The target was an ABM domain-containing protein from an unclassified Campylobacter.

Target sequence: MNEQISIVVITKPVNSDIKVVKEVIEKAVNSAFNEAGTLMYEWSINGDELHVIERYKDKEAVLAHIKNLASLVEELPKLGVTSKFYIYGEVGDEVKKLLEPRGAVFMSKIGGFIK

Starting nanobody, numbered sequentially along the chain: QVQLQESGGGLVQAGGSLRLSCAASGSIRDFIFMDWDRQAPGKQRELVATIDSDGDKYYADSVKGRFTISRDNAKNTVYLQMNSLKPEDTAVYYCNALGDYNEVFFKSYWGQGTQVTVSS

This is the structural model for those sequences.
Amino acid sequence: MNEQISIVVITKPVNSDIKVVKEVIEKAVNSAFNEAGTLMYEWSINGDELHVIERYKDKEAVLAHIKNLASLVEELPKLGVTSKFYIYGEVGDEVKKLLEPRGAVFMSKIGGFIK
Amino acid sequence: QVQLQESGGGLVQAGGSLRLSCAASGSIRDFIFMDWDRQAPGKQRELVATIDSDGDKYYADSVKGRFTISRDNAKNTVYLQMNSLKPEDTAVYYCNALGDYNEVFFKSYWGQGTQVTVSS
């Protein structure tokens, strides 16, 4: 059974200077790189629309990332306002309680694979 | 600006017990959860135990049945009772907490760590 979790977060609009956005992302990427259960953490931008696509070993890795990213709480608001927040996989009640009030949408898998 | 301070670490023989304390400089009542993590030399940090605001507790398989997490909201302190200690439990133990920053973001708090060394 696949325990991996994927997350997509979309920030729009991004009104901050691109240098500031890149500096914040660099800090977030460096922090996530050191997380044992964070398998993918990629940021992309098109105009004022910023995406991060994330993949975690399991639901415990998601919790670990939330705790770790929360150390950057003074930097993250500089990116902009989260407009879409999607979670793929079985994250459990603990993650749902944390993220559902913040607008997370929990998607049910209906097909596909990960090699 | 809550600060966390661990204490209670030290050297103990295998089979012994230690009690770690994590004192907060402010109220812990509203934290979403508080954790004990540990990191052995050359290893990655791992979760040991969690207690949430409802008092529900969760443990890593490696410590289940031997360690007990608890909290005292009046003293703003979280404890880790460690029994039947093994050399494999040797690590720096960190207290940490997750709380709300605002309606969107979380804030985490970390202690500086306390060394636990279990000799054979």

All structures and binding outcomes here were computed, not measured.

## Variant 1: D100W

We begin in the binder's CDR3, where D100 formed a salt bridge with target R102. For the D100W variant, predicted affinity fell relative to the starting design, our first baseline.

The tryptophan could not be placed reliably. Giving up a charge pair for a bulky neutral ring was the likely cost.

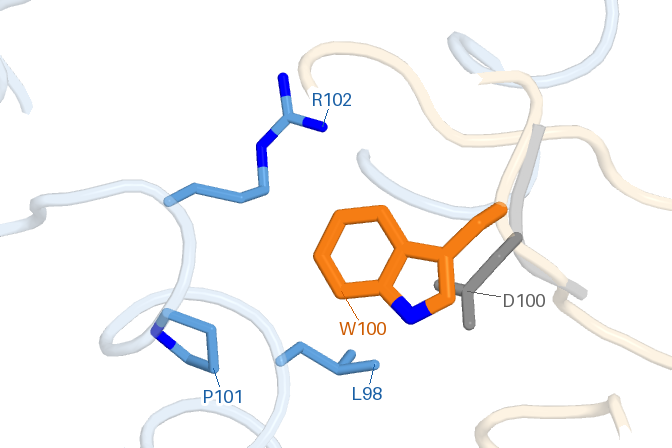
D100W beside target L98, P101 and R102, with the old side chain gray, the new one orange and target residues blue. Only one of the repeated predictions is pictured each time, with dashes for its possible hydrogen bonds; the text goes by what most predictions agree on, which may be fewer bonds.

## Variant 2: Y58R

In CDR2, binder Y58 only grazed target E94. The modelled interaction benefited greatly from Y58R, which became the baseline.

The arginine formed salt bridges with target E60 and E94, apparently outweighing the like charge of nearby target K59. Elsewhere, binder N96 gained packing on target K67, and binder S108 a backbone hydrogen bond with target A70.

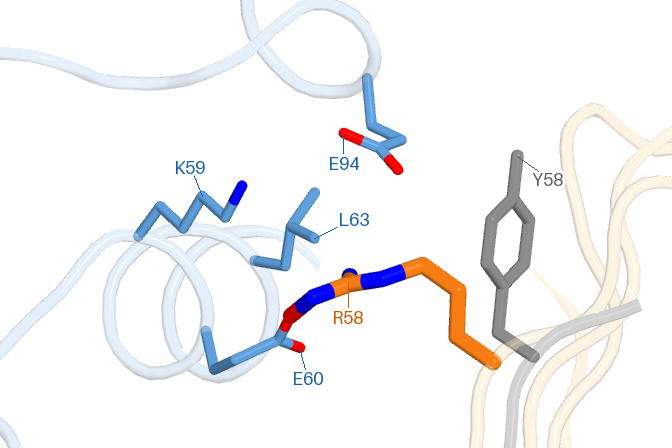
Y58R among target K59, E60, L63 and E94.

## Variant 3: S108T

Binder S108, in CDR3, hydrogen-bonded to target K67, A70 and S71 and rested against the first two. With S108T in place, the binder was predicted to underperform the baseline badly.

Threonine kept only the packing on target A70, and binder Q44, L98 and W110 lost contacts too. Its extra methyl probably prevented a close approach to this helix.

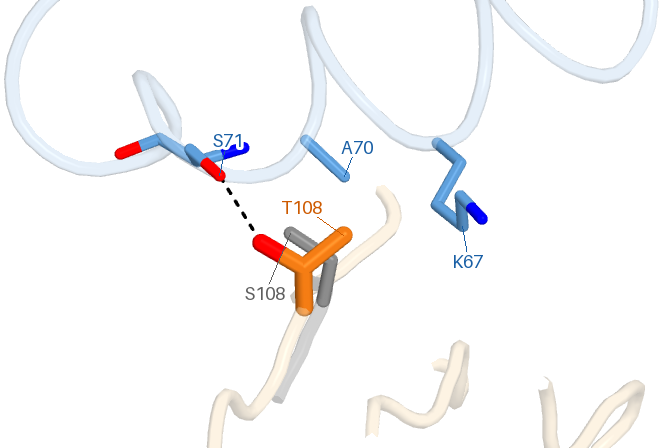
S108T next to target K67, A70 and S71.

## Variant 4: I32H/F105Y/F106L

In CDR1, binder I32 touched target L98. In CDR3, F105 lay against target V73, L76 and P77, and F106 against target I66, L98, L99 and R102. When I32H/F105Y/F106L was introduced, the computed verdict was essentially no change, and the baseline stayed.

Histidine and tyrosine kept their predecessors' partners, while leucine retained only target R102. The ring at 106 thus seemed dispensable, although the swaps may have offset one another.

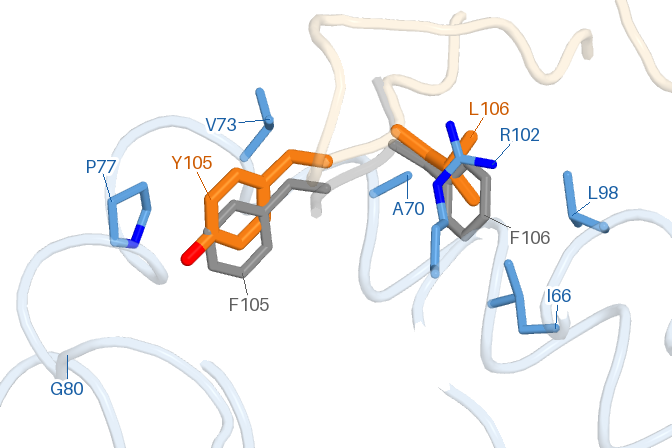
F106L and F105Y with target I66, V73, P77, L98 and R102.

## Variant 5: R58K/V104I/S108H

Binder R58 bridged target E60 and E94, binder V104 made a backbone hydrogen bond to target R102, and binder S108 held target K67, A70 and S71. In this model, R58K/V104I/S108H left the binder far worse at binding.

Lysine paired with target E94 but not E60, isoleucine preserved the backbone bond, and histidine lost the bonds to target A70 and S71. Binder D37 also lost its salt bridge to target K67. Positions 58 and 108 were both plausible culprits.

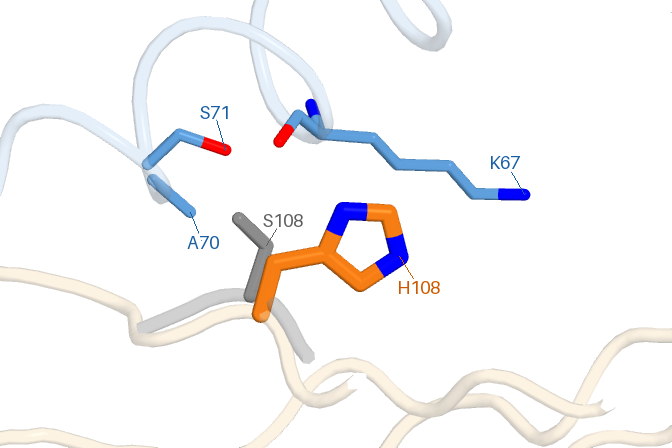
S108H alongside target K67, A70 and S71.

## Variant 6: Y101H

Binder Y101, in CDR3, leaned on target V73. For the Y101H variant, predicted affinity dropped sharply.

No dependable placement emerged for the histidine, so contacts could not explain the drop. A smaller, more polar ring may have covered the valine less well.

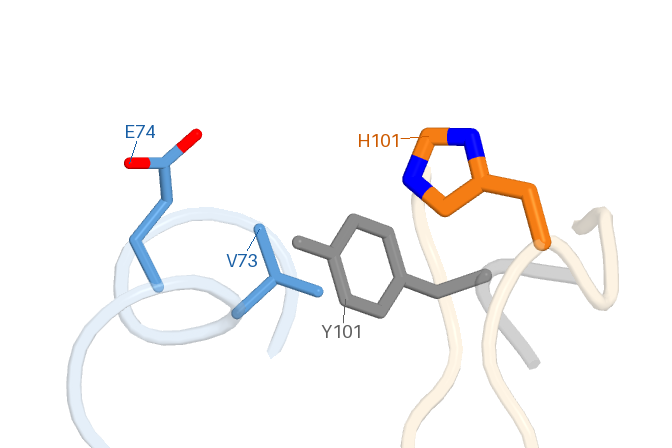
Y101H near target V73 and E74.

## Variant 7: N96M/V104F/F106L

Within CDR3, N96 touched and hydrogen-bonded to target K67, V104 bonded through its backbone to target R102, and F106 contacted target I66, L98, L99 and R102. The predicted interaction benefited from N96M/V104F/F106L, and all three swaps were carried forward.

Methionine lay against target K67, phenylalanine reached target V81, and leucine touched target L98 and R102. Binder I32 and F33 gained target K97 and E94, respectively, while binder D37 and W110 let go of target K67. New nonpolar packing may have repaid the lost polar contacts, but no single swap could be credited.

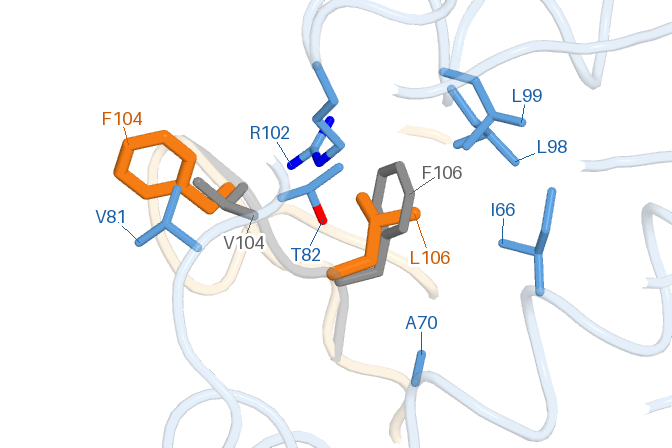
F106L and V104F with target I66, V81, L98, L99 and R102.

## Variant 8: E103P

Binder E103, in CDR3, hardly met target R102. With E103P in place, the binder was predicted to roughly match the baseline, and the swap was not kept.

Proline made equally little contact, suggesting that this side chain contributed little to the interface.

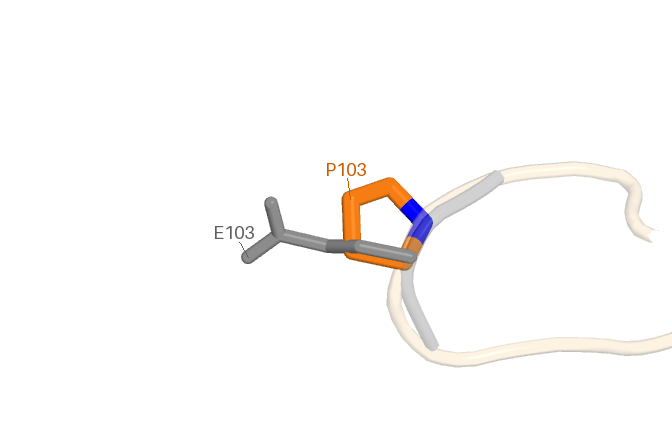
E103P, with no target residue close enough to be drawn.

## Variant 9: L106K

Binder L106 sat against target L98 and R102. When L106K was introduced, the computed verdict was severe impairment.

The lysine's position was uncertain. A positive charge would presumably be unwelcome beside a leucine and an arginine.

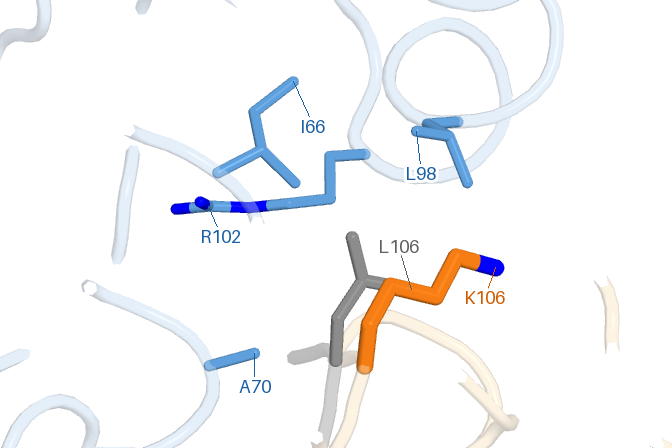
L106K amid target I66, A70, L98 and R102.

## Variant 10: D52S/M96N/F105Y

Binder D52, in CDR2, paired with target K97, and binder M96 touched target K67. Binder F105 covered target L76 and P77, with a backbone bond to target R102. In this model, D52S/M96N/F105Y left binding much weaker.

Serine and asparagine scarcely reached their lysines, while tyrosine met target V73, L76 and P77. Binder F104 also lost target V81. Since F105Y had been tolerated in variant 4, the looser hold on the lysines was the likelier cause.

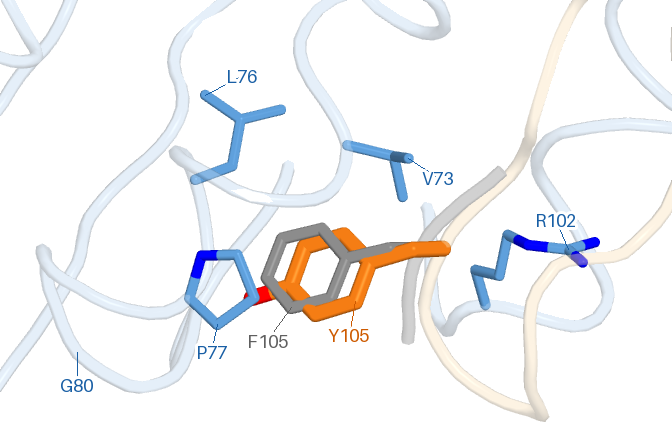
F105Y beside target V73, L76, P77, G80 and R102.

## Variant 11: M96E

The next swap put glutamate in place of binder M96, which rested on target K67. For the M96E variant, predicted affinity fell steeply.

The glutamate had no trustworthy placement. Although an acid can pair with lysine, binder D35 and D37 were already near that residue, so negative charge may have become crowded.

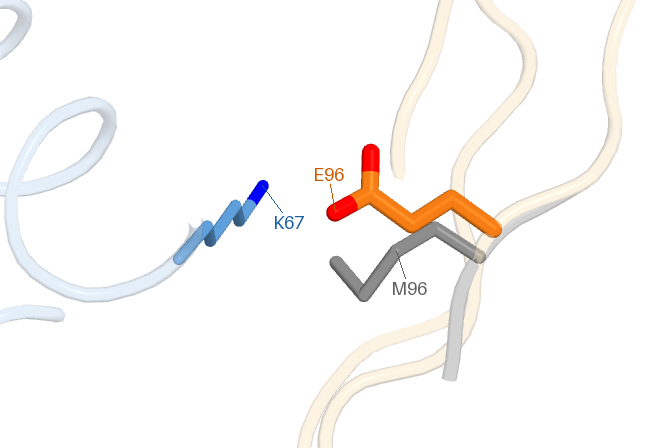
M96E next to target K67.

## Variant 12: I32L/F33L/D52T

Binder I32 touched target K97 and L98, binder F33 touched target E94 and L98, and binder D52 paired with target K97. The modelled interaction suffered with I32L/F33L/D52T.

In the binder, L32 kept only target L98, L33 shifted to target K67, and T52 merely brushed target E94. Releasing target K97 may have mattered, as in variant 10, although contacts were lost elsewhere too.

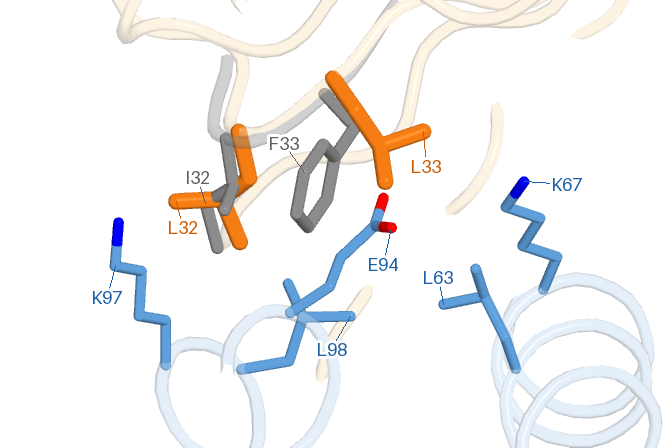
F33L and I32L with target L63, K67, E94, K97 and L98.

## Variant 13: F33L/F104N/L106F

Binder F33 lay on target E94 and L98, binder F104 on target V81, and binder L106 on target L98 and R102. With F33L/F104N/L106F in place, the binder was expected to underperform the baseline.

Leucine moved to target K67, and asparagine made only glancing contacts. The restored phenylalanine regained target I66 and L99, which apparently did not make up for the packing lost elsewhere.

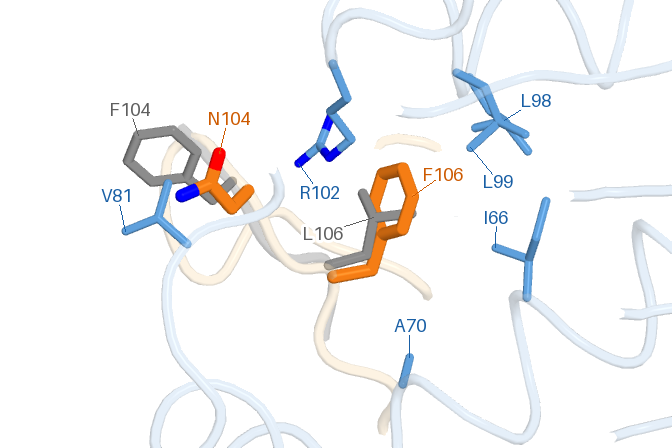
L106F and F104N among target I66, V81, L98, L99 and R102.

## Variant 14: Y101G

This swap removed the side chain of binder Y101, which covered target V73. When Y101G was introduced, the computed verdict was a large impairment.

Glycine hardly reached the valine, and binder I32 and D52 lost target K97. Together with Y101H, this suggested that the tyrosine supplied important packing and perhaps steadied the loop.

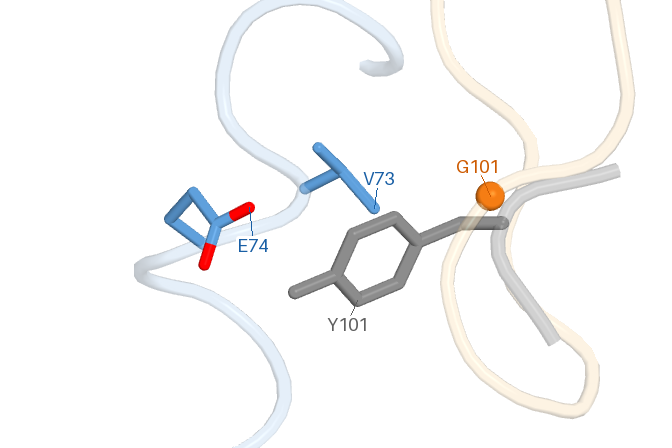
Y101G near target V73 and E74.

## Variant 15: F33M/G99R/F105Y

Binder F33 contacted target E94 and L98, while G99, in CDR3, had no consistent partner. Binder F105 met target L76 and P77 and bonded through its backbone to target R102. In this model, F33M/G99R/F105Y left the binder better at binding, and it became the baseline.

Methionine settled on target L63 and K67, and arginine found no lasting target contact. Tyrosine covered target V73, L76 and P77 and hydrogen-bonded to target T82. Binder D37 and W110 regained target K67, and binder Y101 added target E74, though binder F104 left target V81. The flexible methionine and the new hydroxyl may both have helped, but neither was tested alone.

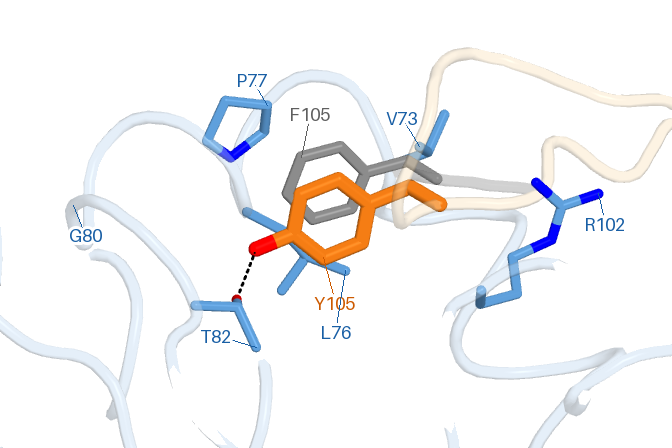
F105Y with target V73, L76, P77, T82 and R102.

## Variant 16: D35G/Y105F/L106I

Binder D35, in CDR1, formed a salt bridge with target K67. Binder Y105 touched target V73, L76, P77 and T82, and binder L106 touched target L98 and R102. For the D35G/Y105F/L106I variant, predicted affinity declined.

Positions 105 and 106 kept their packing partners, but the salt bridge and the hydrogen bond to target T82 vanished, as did binder S108's backbone bond with target A70. These polar losses offered a plausible explanation.

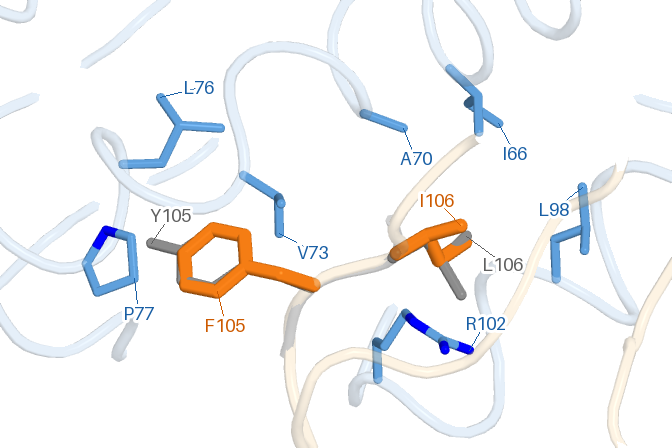
Y105F and L106I beside target V73, L76, P77, L98 and R102.

## Variant 17: L106V

Here valine replaced binder L106, which spanned target L98 and R102. The computed interaction suffered with L106V.

Valine held only target R102, probably because it was too short to reach target L98.

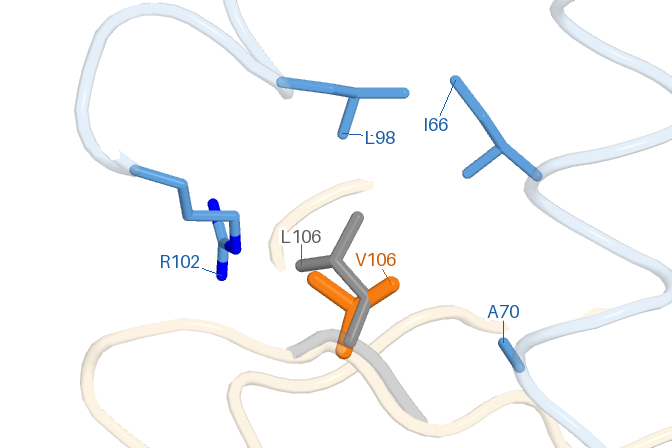
L106V amid target I66, A70, L98 and R102.

## What the predictions favored

The best design was variant 15, which carried F33M/Y58R/N96M/G99R/V104F/F105Y/F106L and was predicted to bind far better than the start.

Final sequence: QVQLQESGGGLVQAGGSLRLSCAASGSIRDFIMMDWDRQAPGKQRELVATIDSDGDKRYADSVKGRFTISRDNAKNTVYLQMNSLKPEDTAVYYCMALRDYNEFYLKSYWGQGTQVTVSS

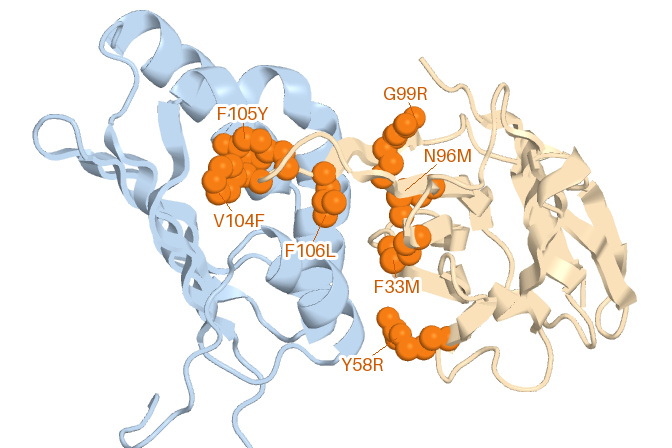
The whole final complex, with the target pale blue, the binder pale orange and side chains that differ from the start as orange spheres.

So what did this target want? The predictions favored complementary charges: arginine at binder position 58 for target E60 and E94, and binder aspartates at 35 and 37 for target K67, at 52 and 54 for target K97, and at 100 for target R102. Of these, only 58 and 100 were tested alone.

Single swaps in the binder also supported tyrosine at 101 over target V73, leucine at 106 against target L98 and R102, and a small serine at 108 bonding to the helix around target A70. Methionines at 33 and 96 near target K67, and tyrosine at 105 reaching target T82, were favored only within combinations.

The predictions argued against tryptophan at binder position 100, an acid at 96, smaller residues at 101, lysine or valine at 106, and added bulk at 108.